The binder covered a stretch of beta strands on the Escherichia coli double-strand break reduction protein, along with the loops and short helix near that target's C terminus. All structures and outcomes here were computed, so statements about binding describe the predicted interface and were not tested by experiment.

Target sequence: MYKITATIEKEGGTPTNWTRYSKSKLTKSECEKMLSGKKEAGVSREQKVKLINFNCEKLQSSRIALYSN

Starting minibinder, 82 residues with two helices: SLEAFKKQIRQKINQLETNFQNKYKNLVQKYDSQLDQIQVEHGGSQALLQELKKKYDKEADAVFDEQERVSEKMDALLEKAL

Structure prediction before any mutation:
């Protein structure tokens, strides 16, 4: 599980802190595309999202997760 | 007011994040503790470790699946506060 954090900068909006959890590692670009298209497909290109201070951190699992049989 | 509405949404998002952080912390602590117990009290029995790992993988997957759904809700809430 990954914890993803960034600040959302959107034209005409106030910068806003954002947190998401994902089973997969995500890149800054993937997150920008996902957030830009969230409202309406095909229209979101005028409301492009930029992320600053992007961080993708793998959460520490239980040590039992490393056990292989 | 608009500001009070946005503050209420941010508080809900923080609550959902705190709920997950606690749930995940408790999951890891539970299984690390049971792992330690098997090592100390049962000589690191391979059969017990295999059983513990199967239980962990199932419970962790369910927690992660639910948290991905919650993250979609958190994103939808955040959009209302932008």
């Amino acid at each position: 599980m990954y914890k993803i954090t960034a600040t959302i900068e959107k034209e005409g909006g106030t910068p806003t802190n954002w947190t998401r959890y994902s089973k997969s590692k995500l890149t800054k670009s993937e997150c920008e595309k996902m957030l830009s298209g969230k409202k309406e497909a095909g229209v979101s290109r005028e409301q492009k999202v930029k992320l600053i201070n992007f961080n993708c951190e793998k959460l520490q699992s239980s040590r039992i997760a490393l056990y292989s049989n | 007011s608009l500001e009070a509405f946005k503050k209420q949404i941010r508080q809900k998002i923080n609550q959902l994040e705190t709920n997950f952080q606690n749930k995940y912390k408790n999951l890891v602590q539970k299984y690390d503790s049971q792992l330690d117990q098997i090592q100390v009290e049962h000589g690191g029995s391979q059969a017990l470790l295999q059983e513990l790992k199967k239980k962990y993988d199932k419970e962790a997957d369910a927690v992660f699946d639910e948290q991905e759904r919650v993250s979609e809700k958190m994103d939808a809430l955040l959009e209302k506060a932008l």

Each design was built on the current lead, initially this sequence, and compared with it.

## Design 1: Y24I

Binder Y24, in helix 1, lay against target L59 and Q60 and hydrogen-bonded to the Q60 backbone. Isoleucine left predicted binding about the same and was not kept. I24 only grazed Q60, suggesting that the tyrosine's contacts were dispensable or offset elsewhere.

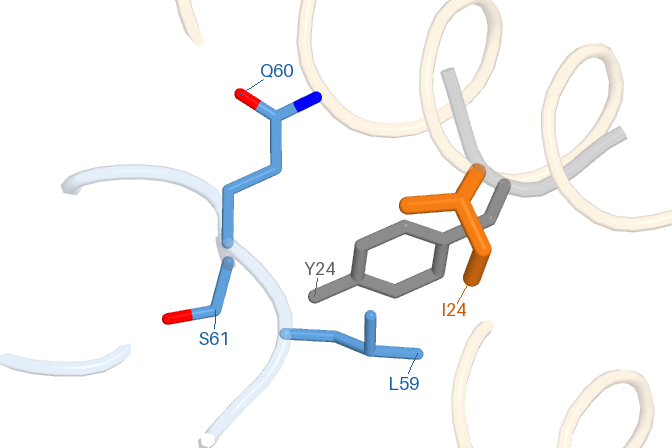
Y24I beside target L59, Q60 and S61, with the old side chain gray, the new one orange and target residues blue. The close-ups each come from a single predicted structure, whose polar contacts are dashed; the text counts only contacts that most of the models share.

## Design 2: L35E/F64E/L78V

Binder L35 touched target R63 and I64, F64 touched target M1 and K23, and L78 touched target T16 and W18. The predicted effect was probably negative. The binder shifted: E35 met target L66, E64 retained only M1, and V78 hardly reached the strands. Lost hydrophobic contact may have contributed, but no single replacement could be blamed.

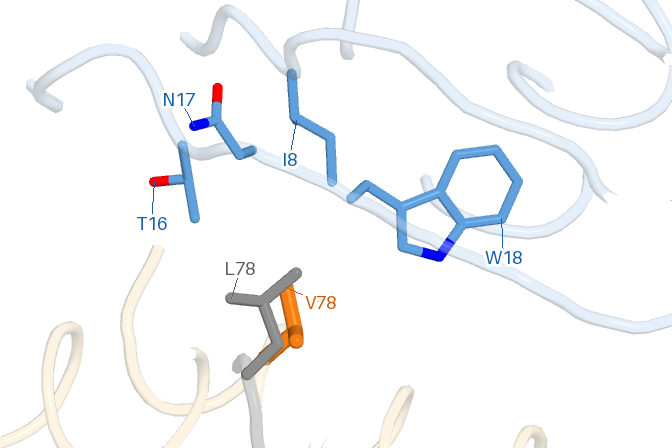
L78V with target I8, T16, N17 and W18.

## Design 3: E17M/Y24F

Binder E17 formed a salt bridge with target K3 and contacted T19 and Y21, while Y24 met target L59 and Q60. The pair came out about level in the prediction. M17 retained only T19, and F24 kept both neighbours without the hydrogen bond, so those polar contacts seemed nonessential.

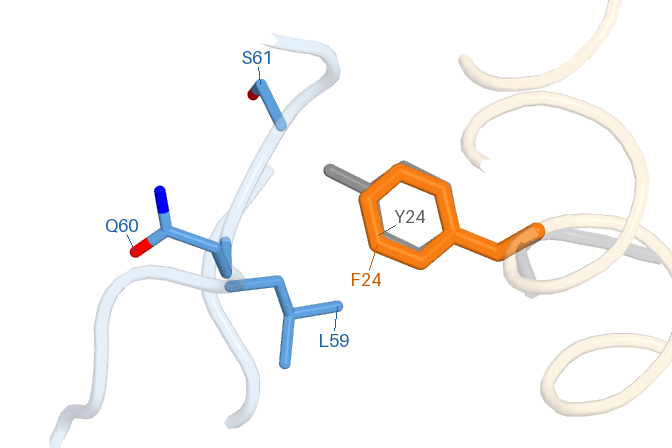
Y24F near target L59, Q60 and S61.

## Design 4: K53N/D61W

In helix 2, binder K53 lay along target I64 and Y67 and bonded to the A65 backbone, while D61 paired with target K23. Predicted binding hardly changed. N53 hydrogen-bonded to the I64 backbone and touched target Y67 and S68, and W61 rested against K23. These contacts may have compensated for those lost.

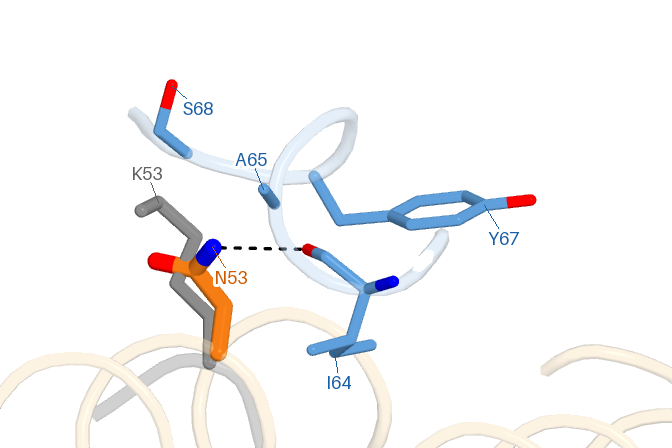
K53N with target I64, A65, Y67 and S68.

## Design 5: V28G/K53L/D61W

Binder V28 sat against target S61 and S62, K53 against target I64, A65 and Y67, and D61 against target K23. This design was predicted to bind worse. G28 scarcely reached the serines, L53 retained only I64, and binder D32 lost its salt bridge to target R63. Since D61W had been tolerated in design 4, the other replacements were likelier causes.

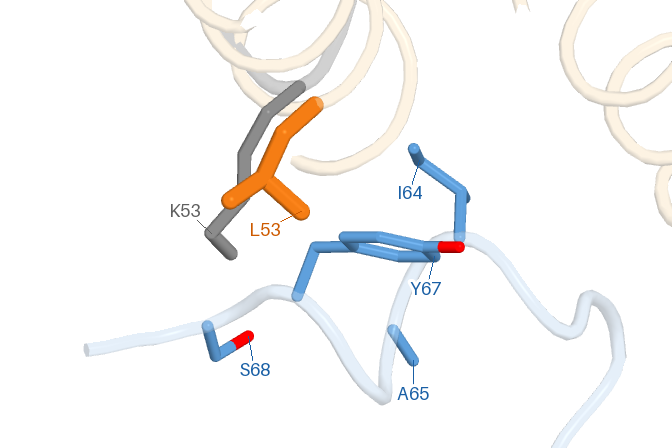
K53L with target I64, A65, Y67 and S68.

## Design 6: Y56R

Binder Y56 covered target S62, I64 and A65, hydrogen-bonding to the S62 backbone. The predicted effect was roughly neutral. R56 lost S62 but kept I64 and A65, perhaps because arginine's long carbon chain could partly stand in for the ring.

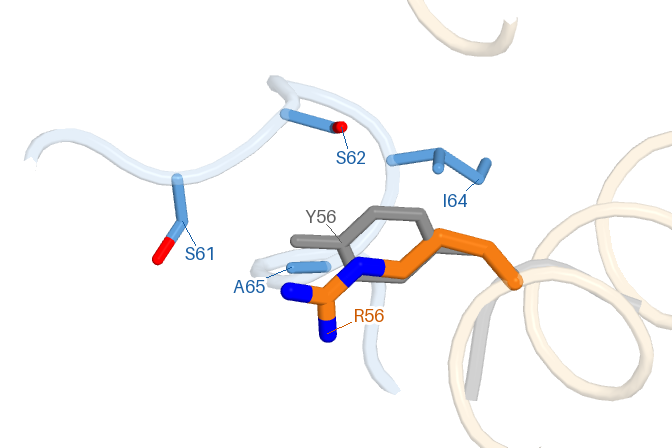
Y56R beside target S61, S62, I64 and A65.

## Design 7: D65E/S71Y

Binder D65 made a salt bridge with target K23, while S71 touched target R20 and bonded to the Y21 backbone. The replacements were predicted to weaken binding. E65 found no steady partner despite keeping its charge. Y71 added contact with Y21, but binder E17 lost its links to target K3 and Y21. Altered reach at 65 or crowding at 71 could have been responsible.

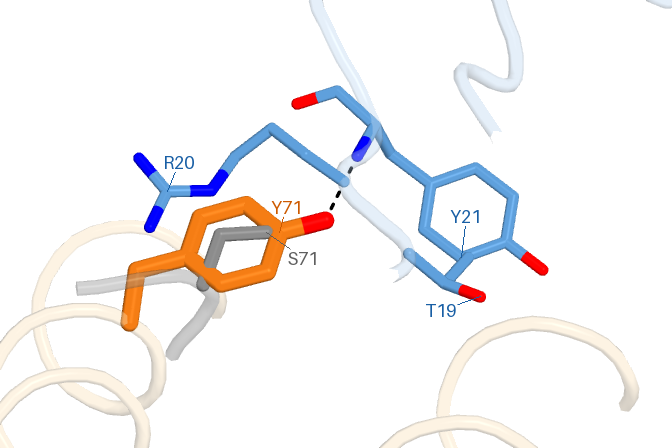
S71Y with target T19, R20 and Y21.

## Design 8: L35F/Q67G

Binder L35 rested on R63 and I64 in the target's helix, and binder Q67 on target Y21. The design came out ahead in the prediction and became the current lead. F35 kept both partners, while G67 almost lost contact. Binder Y31 now reached target I64, and binder M74 reached target Y21. The helices may have settled more snugly, though neither replacement was tested alone.

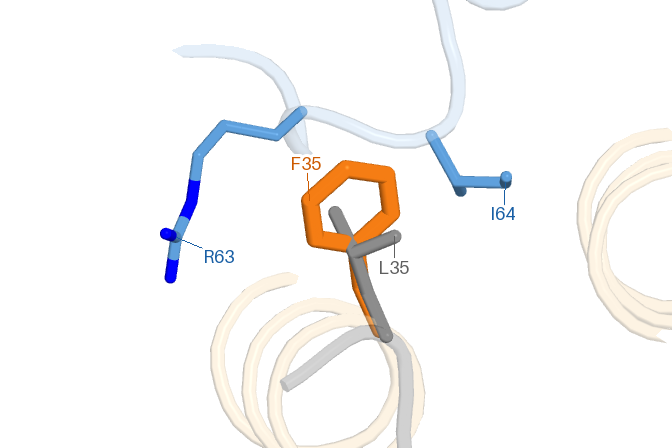
L35F beside target R63 and I64.

## Design 9: F64E/E72D/K80L

Binder F64 touched target M1 and K23, E72 paired with target R20, and K80 had no steady target contact. This variant was expected to be a weaker binder. E64 kept both neighbours and bonded to the M1 backbone, D72 kept the salt bridge, and L80 stayed unengaged. These local contacts did not explain the decline, although binder E17 and D32 lost bonds elsewhere.

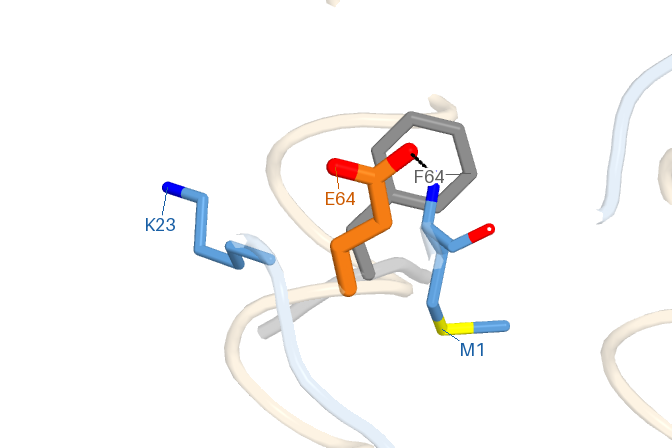
F64E with target M1 and K23.

## Design 10: F64E

Here only binder F64, the ring against target M1 and K23, was replaced. The predicted effect was slightly positive, and F64E joined L35F/Q67G in the current lead. E64 touched the same residues, and an acid may have suited the nearby lysine, although no salt bridge appeared. This pointed to E72D, K80L or both as the burden in design 9.

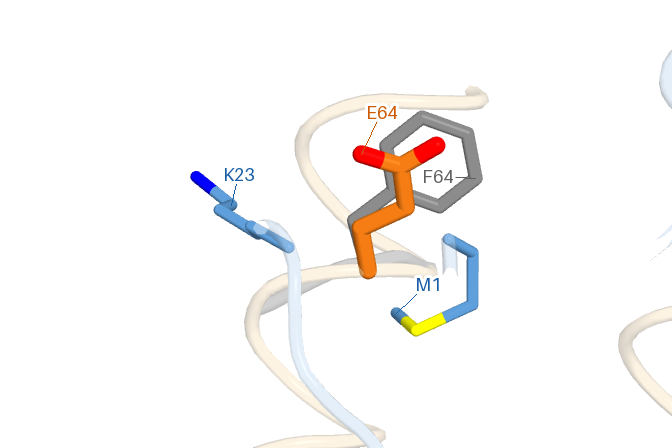
F64E beside target M1 and K23.

## Design 11: F20W/Y31Q

Binder F20 leaned on target Y21, while Y31 by now only brushed target S62 and I64. In the prediction, this pair probably came out behind. W20 added target M1 and L59, Q31 grazed S62, and binder E17 lost target T19. The larger ring may have displaced its neighbour, but its effect was not isolated.

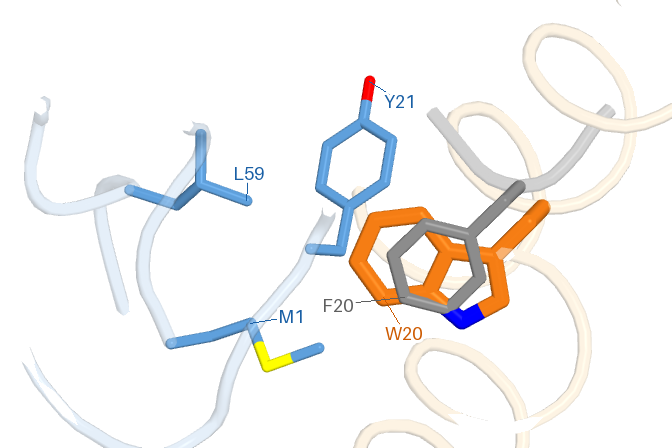
F20W among target M1, Y21 and L59.

## Design 12: Q21D/F35V/L82Q

Binder Q21 hydrogen-bonded to target Y21, F35 covered target R63 and I64, and the terminal L82 touched target T16. The design was predicted to bind slightly better and became the current lead. D21 kept the hydrogen bond and added a salt bridge to target K3, V35 retained I64, and Q82 merely brushed target K10. The new charge pair plausibly outweighed the lost packing, though the three replacements were only tested together.

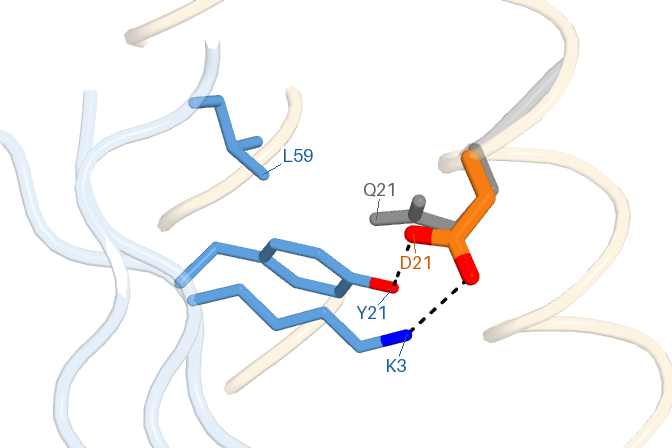
Q21D with target K3, Y21 and L59.

## Design 13: V35Y/L49R

Binder V35 and L49 both touched target I64, and L49 also met target Y67. Predicted binding was essentially unchanged, so the current lead stood. Y35 added target R63 while R49 gave up I64, possibly an even trade.

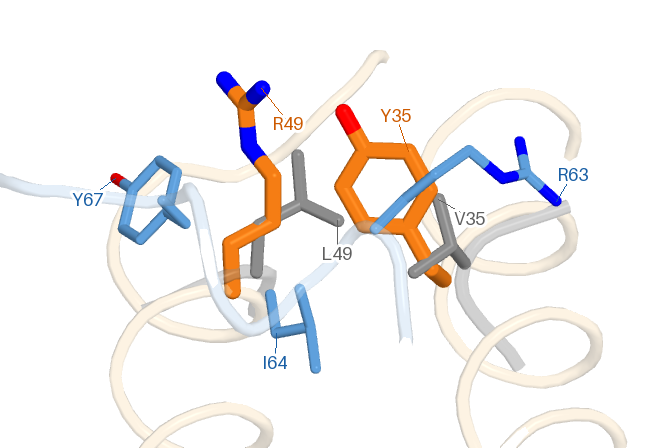
V35Y/L49R with target R63, I64 and Y67.

## Design 14: Q50L/G67Y/M74W

Binder Q50 skimmed target S68 and N69, G67 skimmed target Y21, and M74 lay across target T19 and Y21. This combination was predicted to bind far worse. The new tyrosine engaged target M1 and Y21, but L50 made little contact, W74 had no steady partner, and binder E17 lost its bonds to target K3 and T19. Two bulky rings may have pushed the binder out of its fit along the strands.

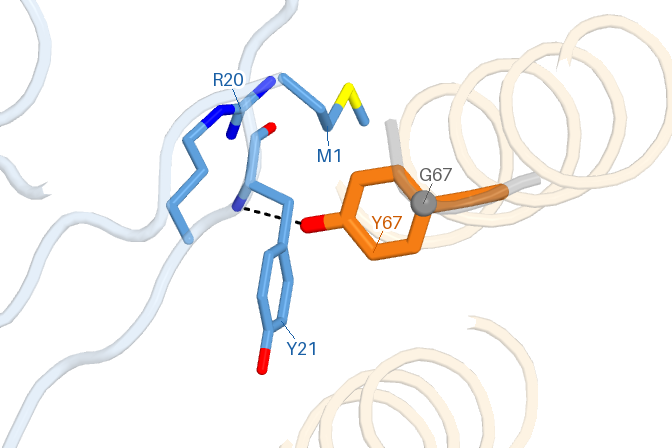
G67Y near target M1, R20 and Y21.

## Design 15: Y31T/D32Q/M74I

Binder Y31 touched target I64, D32 held target S62 and R63 through hydrogen bonds and a salt bridge, and M74 covered target T19 and Y21. The predicted effect was negative. The binder moved, placing T31 against target L66 and Q32 against target A65, while I74 hardly reached its partners. Neutralizing D32 may have released an anchor, though either of the other replacements could have contributed.

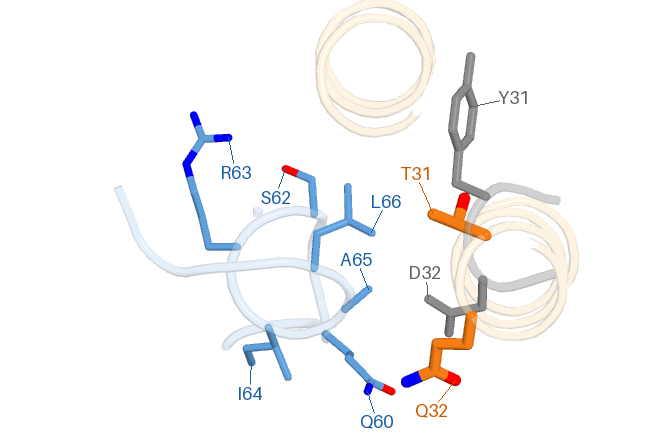
Y31T/D32Q with target Q60, S62, R63, I64, A65 and L66.

## Design 16: V28H/K53I

Binder V28 contacted target S61 and S62, and K53 contacted target I64, A65 and Y67. The pair was expected to give a weaker binder. H28 kept both serines and I53 exchanged A65 for target S68, but binder D32 lost its salt bridge and binder L49 its packing. As in design 5, a poor fit at 28 could not be separated from lost polarity at 53.

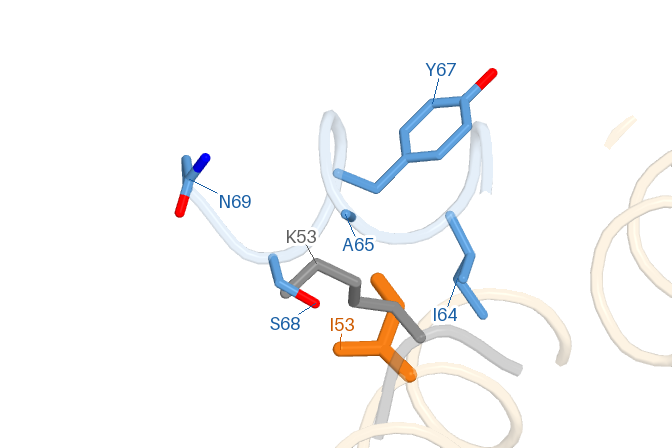
K53I with target I64, A65, Y67, S68 and N69.

## What the predictions favored

Design 12 was the best overall. It carried Q21D/L35V/F64E/Q67G/L82Q relative to the start and was predicted to bind far better, with a confidently modelled interface.

Final sequence: SLEAFKKQIRQKINQLETNFDNKYKNLVQKYDSQVDQIQVEHGGSQALLQELKKKYDKEADAVEDEGERVSEKMDALLEKAQ

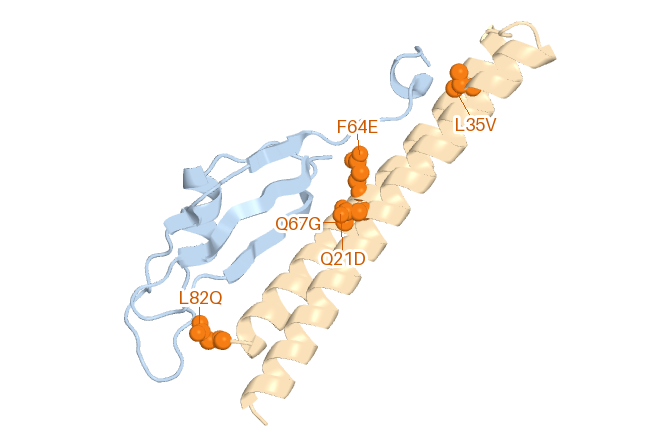
The final complex, with the target pale blue, the binder pale orange and side chains differing from the start as orange spheres.

The predictions favored acidic binder residues facing the target's positive charges: E17 and D21 at K3, D32 and D36 at R63, D61 and D65 at K23 with E64 alongside, and E72 and D75 at R20. The salt bridges from 17 and 61 appeared replaceable, whereas designs that neutralized D32 or changed the acid's length at 65 or 72 fell behind.

Hydrophobic contact centred on target I64, surrounded by binder Y31, V35, L49, L52 and Y56, and on target Y21, met by binder F20 and M74. Binder positions 24 and 56 tolerated change, and 35 accepted aliphatic or aromatic side chains.

The preferred binders had valine at 28, a polar residue at 53, small residues at 67 and 71, and methionine at 74. Although the evidence came from combined replacements, the predictions argued against an acid at 35 and especially against bulky rings at 67, 71 or 74, where helix 2 ran along the target's strands.